Q: The target is a CVNH domain-containing protein from Bradyrhizobium: MRNMAMLAVATILSAATAARADSVPVERGYYVRSDTPCQQASNATITLFNGISFGNAHLECRKPAIQKLADGSFQITEHCRDTQGRGGPWTALTTTYAVPSRTEFMRMTPYGKASFRYCKQSDLPEPWSTTDLGSYGVK

The starting design is an 84-residue minibinder: MSKKEGYEIKIKDKPFDYKVIKKLFEEIIKNFDPKTKFKFKFKFKDGASIELNAKAGELNTLYLYIKAFFKAADIKEIEIKQLN

Predicted complex (target, then binder):
């Protein structure tokens, strides 16, 4: 009889608490408006997805809540305030993301929408082509 | 304030910061019915442009979205047009 030091292993290697799952099911990295070639990216047309949120330059935002809607889109609500001065009241900002694939999304707000698609970093102009994305949690 | 042609303004040739944008929005809120609709066109120094639509009563919230999405220093020109 073998001591079945059974190779039965740590079966549940997948016992991860997924508390770190990405908020939206798209690749982490740079996205550029779909009407703009990757090589023509600019500060107005590019955003970075780090697995949790899309870039936000000038608000303090906290407590992101993600809700998958019945139509399959993802709604992200964050509580944001203006960082100027003493800070203002916390205001809920809600943005909806339609995700037709892992490399495309449409960002929708009450005021406008824009479609974005993934750009490989090597296809982007400086400074994005050489930014160290490892420091943002993007592999 | 507006006639049959509606309100329209273009602001350029000056540095933008968020205070300028906030003050501009506060003036619109003060002078127009909250349901009055506006189109905002932002032209950036790199040639890109973005259009946003909002009612006067929504501009305090729109301001926060602008701060979330744009650096004010990247803006070259703001064009505002009344739609109704």
């Amino acid at each position: 009889m073998r001591n079945m030091a059974m190779l039965a292993v740590a079966t549940i290697l997948s016992a991860a608490t997924a508390a770190r799952a990405d908020s939206v099911p798209v690749e982490r990295g740079y996205y550029v408006r779909s009407d703009t070639p990757c090589q023509q990216a600019s500060n107005a047309t590019i955003t970075l997805f780090n697995g949790i949120s899309f870039g936000n330059a000038h608000l303090e935002c906290r407590k992101p809540a993600i809700q998958k809607l019945a139509d399959g889109s993802f709604q992200i609500t964050e509580h944001c305030r203006d960082t100027q001065g003493r800070g203002g009241p916390w205001t809920a900002l809600t943005t909806t993301y339609a995700v037709p694939s892992r490399t495309e999304f449409m960002r929708m707000t009450p005021y406008g929408k824009a479609s974005f698609r993934y750009c490989k970093q090597s296809d982007l102009p400086e400074p994005w082509s050489t930014t160290d994305l490892g420091s943002y949690g993007v592999k | 304030m507006s006639k049959k042609e509606g309100y329209e303004i273009k602001i350029k040739d000056k540095p933008f910061d968020y205070k300028v944008i906030k003050k501009l929005f506060e003036e619109i809120i003060k002078n127009f019915d909250p349901k009055t609709k506006f189109k905002f066109k932002f032209k950036f120094k790199d040639g890109a442009s973005i259009e946003l639509n909002a009612k006067a009563g929504e501009l305090n919230t729109l301001y926060l979205y602008i701060k979330a999405f744009f650096k004010a220093a990247d803006i070259k020109e703001i064009e505002i047009k009344q739609l109704n």

How does it sit?

A: Its second helix lies across target Leu59, Leu93, Thr109 and Tyr111. Its third strand hydrogen-bonds to the backbone of target Tyr111, and its loops reach target Ser42 and Asn43. Every structure and outcome here is a computational estimate, not a measurement. Each step edits the parent, the best design so far.

Q: Is Leu64Met + Phe69Tyr worth synthesizing for tighter binding?

A: No, it is predicted to bind worse. On the second helix, Met64 keeps target Leu59 and Leu93 but trades Thr91 for Cys80 and Arg81. Tyr69 hydrogen-bonds to target Thr95 but loses the phenylalanine's packing against Thr109. Either edit could be responsible.

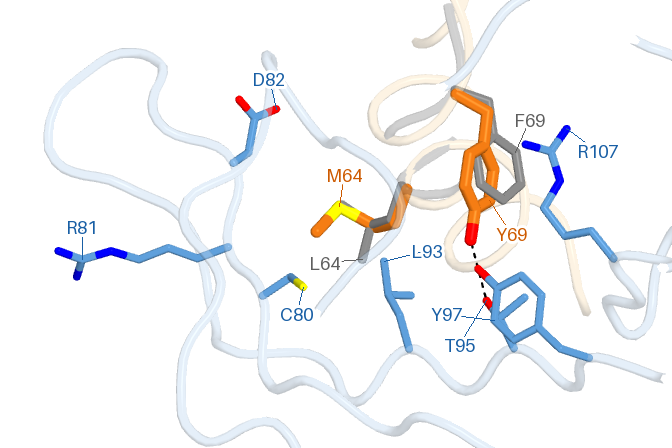
Leu64Met + Phe69Tyr near target Cys80, Leu93, Thr95 and Arg107, with old side chains gray, new ones orange and target residues blue. The close-ups each come from a single predicted structure, whose polar contacts are dashed; only those that persist from model to model count as bonds in the text.

Q: Is Leu52Arg + Tyr65Met + Lys67Arg enhancing, neutral or detrimental?

A: Strongly detrimental by prediction, with no reliable binding mode. In the parent, strand residue Leu52 touches target Tyr111, while helix residue Lys67 forms a salt bridge with target Asp82. Tyr65 lies against target Leu93, Thr109 and Tyr111 and hydrogen-bonds to the Thr94 backbone. Methionine lacks that ring and hydroxyl, a plausible cost, though no edit is isolated.

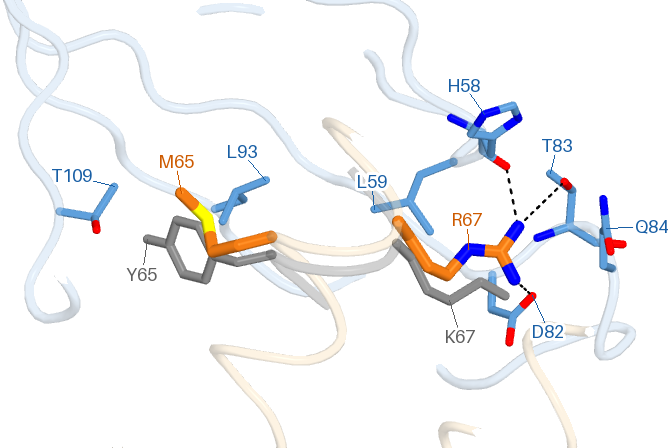
Lys67Arg and Tyr65Met near target His58, Asp82, Leu93 and Thr109.

Q: Would it bind better or worse after Ile50Met + Tyr65Lys?

A: Much worse, the prediction says, again without a dependable pose. Ile50, on the third strand, rests against target Arg33 in the parent. Lysine at 65 would bring charge into a largely nonpolar patch. Both variants lacking Tyr65 fare badly, which suggests it matters.

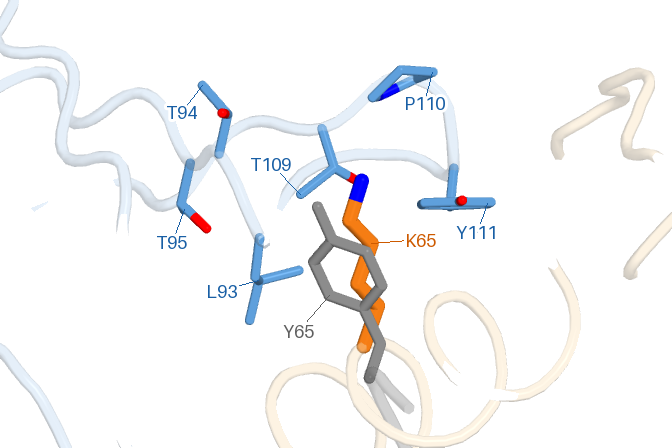
Tyr65Lys near target Leu93, Thr94, Thr109 and Tyr111.

Q: Is Tyr63His + Lys67Tyr worth making?

A: No, weaker binding is predicted. Helix residue Tyr63 only grazes target Asp82, and histidine finds no stable contact. Tyr67 keeps the lysine's neighbours and adds target Gln84, but a neutral ring cannot form the Asp82 salt bridge, which may explain the drop.

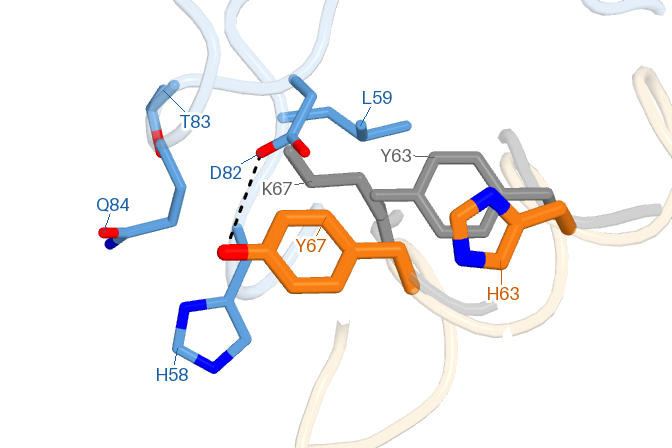
Lys67Tyr + Tyr63His near target His58, Leu59, Asp82 and Gln84.

Q: How would you classify Ala54Trp + Glu58Val?

A: As severely detrimental in the model, which cannot place the binder reliably. Strand residue Ala54 and helix residue Glu58 both lie against target Tyr111 in the parent. Tryptophan may be too bulky there, and valine is shorter than glutamate and less suited to a helix.

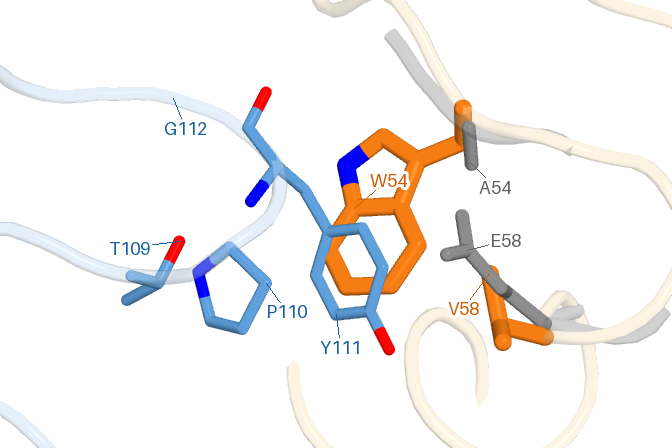
Ala54Trp + Glu58Val, laid onto the parent's pose, near target Pro110 and Tyr111.

Q: Better or worse after Ala68Met?

A: Better, as predicted, and this becomes the parent. Ala68, on the second helix, scarcely reaches target Gly55, Asn56 and Leu59. Methionine settles against target Asn56, Leu59 and Leu93, so its long, flexible, nonpolar side chain probably fills space that alanine leaves empty.

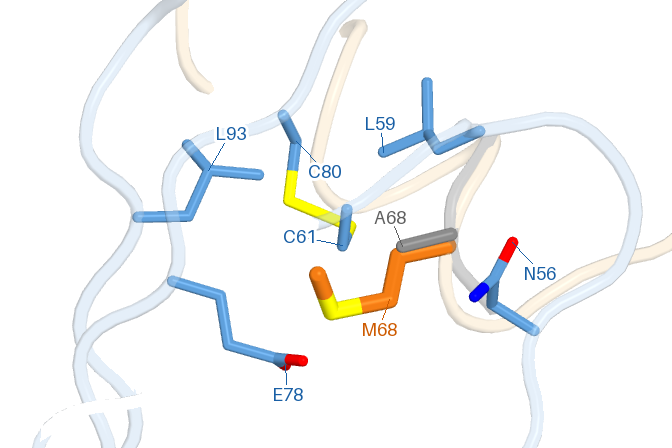
Ala68Met near target Asn56, Leu59 and Leu93.

Q: Does Leu52Glu + Asn53Lys merit synthesis?

A: Likely so: tighter binding is predicted, and both edits carry forward. Glu52 still touches target Tyr111 and adds a hydrogen bond to the Gly112 backbone, which leucine's side chain cannot make. Its strand neighbour Lys53 keeps the backbone pairing with target Tyr111. The new bond is a plausible cause, but the edits are not separated.

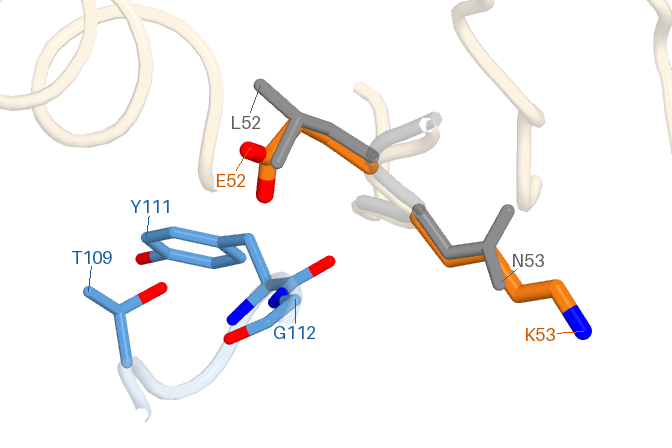
Leu52Glu + Asn53Lys near target Tyr111 and Gly112.

Q: Which class fits Tyr18His + Phe69Tyr + Asp74Arg?

A: Detrimental, with a large predicted loss. On the first helix, His18 only brushes target His58, which tyrosine packs against. Tyr69 gains a hydrogen bond to target Thr95, while loop residue 74 stays marginal beside target Asn43. Backbone bonds from binder Lys67 and Met68 to target His58 and Ala57 disappear. No single cause stands out.

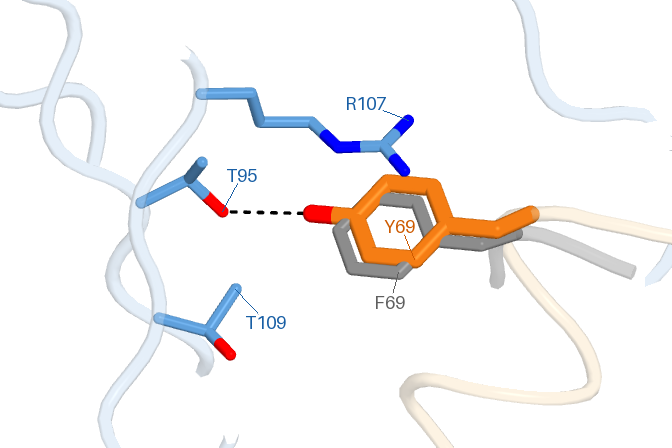
Phe69Tyr near target Thr95, Arg107 and Thr109.

Q: Is the binder expected to bind better or worse after Asp46Asn?

A: Far worse, according to the prediction. In its loop, Asp46 touches and hydrogen-bonds to target Ser42. Asparagine, uncharged and able to donate a hydrogen bond, turns to the target Gln40 backbone instead. Losing Ser42 may be the cost. The backbone bonds from binder Lys67 and Met68 also go, although other contacts appear.

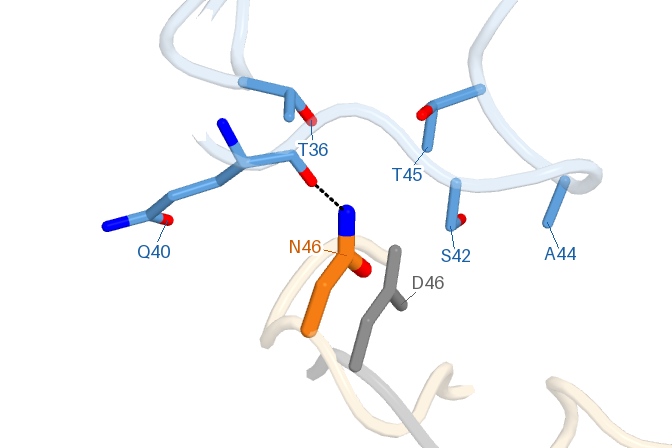
Asp46Asn near target Gln40, Ser42 and Thr45.

Q: Is Lys71Ser worth synthesizing?

A: Probably not; predicted binding is about unchanged, so the parent stays. Loop residue Lys71 leans on target His58, which the shorter serine hardly reaches, so that contact seems dispensable. The same backbone bonds vanish here too, so their loss alone is unlikely to explain the earlier drops.

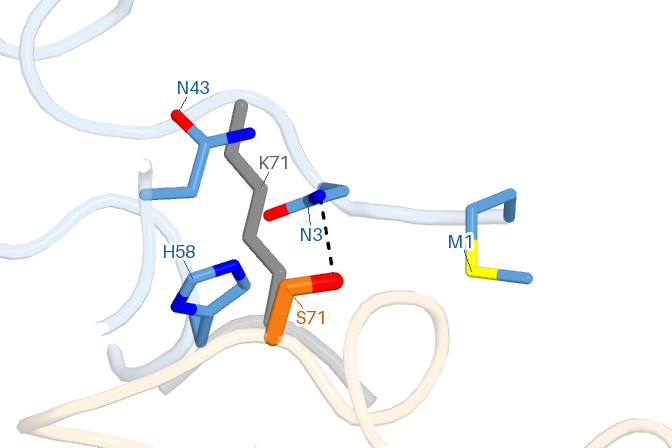
Lys71Ser near target Asn43 and His58.

Q: Is Ile50Leu enhancing, neutral or detrimental?

A: Neutral in the prediction, and it is not kept. Both similarly sized nonpolar side chains merely skim target Arg33, so this strand position probably contributes little direct packing.

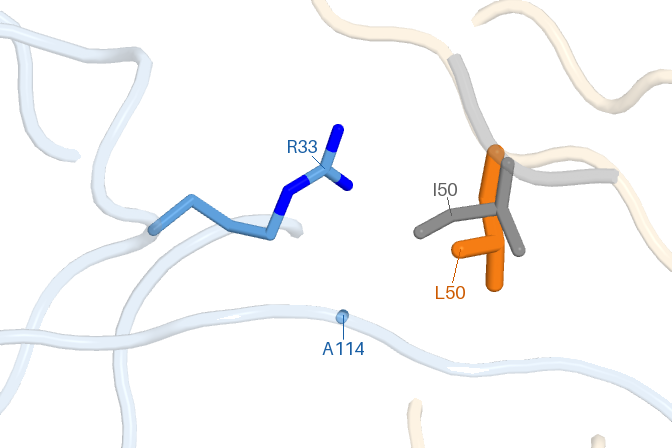
Ile50Leu near target Arg33 and Ala114.

Q: Better or worse with Asp46Asn + Ile50Ser + Lys71Ser?

A: Better, by prediction, giving a new parent. Asn46 now holds target Ser42 while also hydrogen-bonding to Thr45 and the Gln40 backbone. Ser71 moves from target His58 to Asn43, and binder Asp74 bonds to the backbone of target Asn43 and Ala44. Ser50 remains peripheral. Since Asp46Asn alone is predicted to hurt and Lys71Ser alone is neutral, the gain seems to depend on context or on Ile50Ser, which is never tried alone.

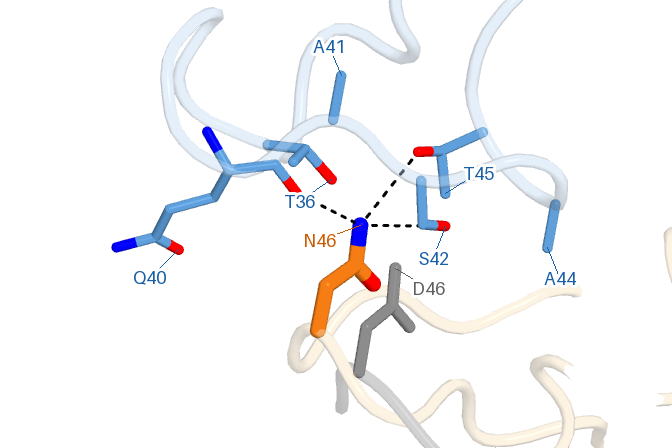
Asp46Asn near target Gln40, Ser42 and Thr45.

Q: Would Tyr63Phe + Lys67Tyr be worth making?

A: No, it is expected to bind far worse. Phe63 stays at the fringe by target Asp82. Tyr67 hydrogen-bonds to target Asp82 and, through backbone, to Asn56, but the salt bridge is gone. Both Tyr67 variants lose ground, suggesting that charge matters here, although both also change Tyr63.

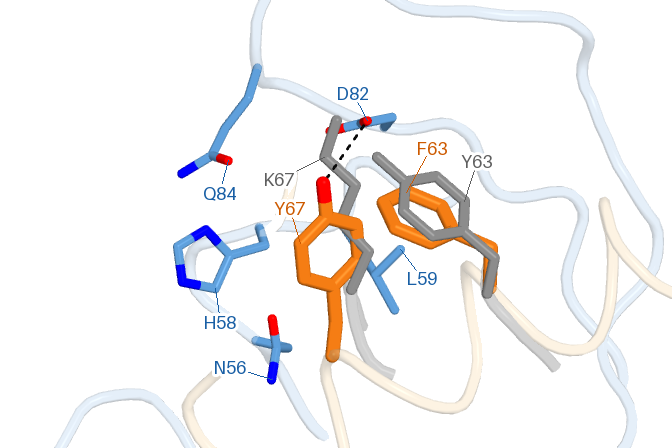
Lys67Tyr + Tyr63Phe near target Asn56, His58 and Asp82.

Q: How do you classify Ala48Arg + Met68Leu?

A: Strongly detrimental as modelled, with no trustworthy pose. Strand residue Ala48 sits just off target Arg33, Asp35, Thr36 and Thr45, where arginine might crowd the surface or be repelled by Arg33. Branched leucine may not reproduce Met68's fit against target Asn56, Leu59 and Leu93. Either could account for it.

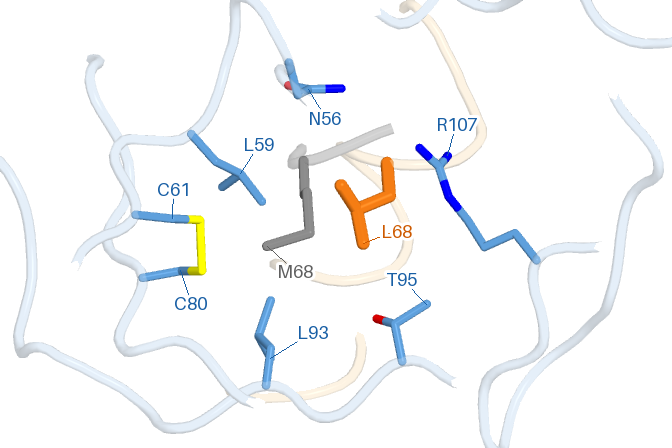
Met68Leu near target Asn56, Leu59 and Leu93.

Q: Would it bind better or worse after Leu64Glu + Asp74Glu?

A: Better, the model predicts, and this becomes the parent. Glu64 keeps target Leu93 but gives up Leu59 and Thr91. The longer Glu74 exchanges aspartate's hydrogen bonds for packing along target Ser42, Asn43 and Ala44. The backbone bonds from binder Lys67 and Met68 return, and binder Phe70 meets target Ala44. With gains and losses mixed, the contacts do not settle which edit helps.

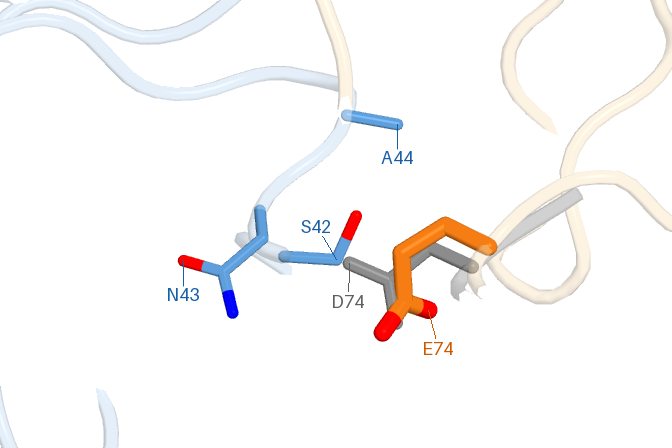
Asp74Glu near target Ser42, Asn43 and Ala44.

Q: Is Glu52Thr + Ala54Phe + Glu74Phe worth synthesizing?

A: No, predicted binding is far worse, and no convincing pose emerges. Threonine may be too short for Glu52's bond to target Gly112. Phe54 again puts bulk beside target Tyr111, and Phe74 brings a nonpolar ring to the mostly polar target loop around Asn43. Their effects cannot be separated.

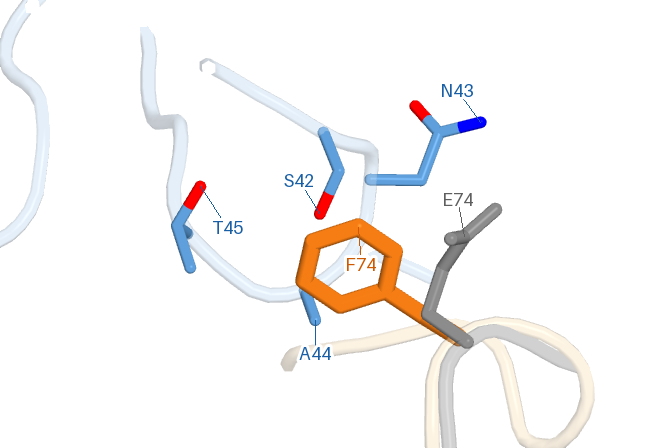
Glu74Phe, laid onto the parent's pose, near target Ser42, Asn43 and Ala44.

Q: Which design comes out best?

A: The one carrying Asp46Asn + Ile50Ser + Leu52Glu + Asn53Lys + Leu64Glu + Ala68Met + Lys71Ser + Asp74Glu. It is predicted to bind far better than the start, with a confidently modelled interface.

Its sequence is: MSKKEGYEIKIKDKPFDYKVIKKLFEEIIKNFDPKTKFKFKFKFKNGASSEEKAKAGELNTLYEYIKMFFSAAEIKEIEIKQLN

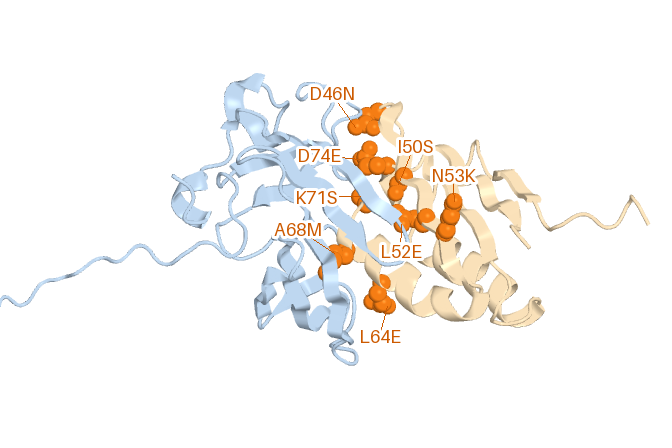
The whole final complex, with the target pale blue, the binder pale orange and side chains that differ from the start as orange spheres.

Q: What does this target want from a binder?

A: The predictions favor a helix carrying tyrosine at 65 against target Leu93, Thr109 and Tyr111, flexible methionine at 68 by target Asn56 and Leu93, phenylalanine at 69 by target Arg107, and positively charged lysine at 67 for target Asp82. On the strand, they favor backbone pairing from 53 to target Tyr111, a small residue at 54, and glutamate at 52 reaching target Gly112. Polar Asn46, Ser71 and Glu74 suit the target loop from Gln40 to Thr45 in the final combination, while binder position 64 tolerates glutamate.

They disfavor replacing Tyr65, bulky rings at 54, tyrosine at 67 or 69, and Asp46Asn alone. Apart from that last case, these warnings come from combined edits, so the blame on any one position is an inference.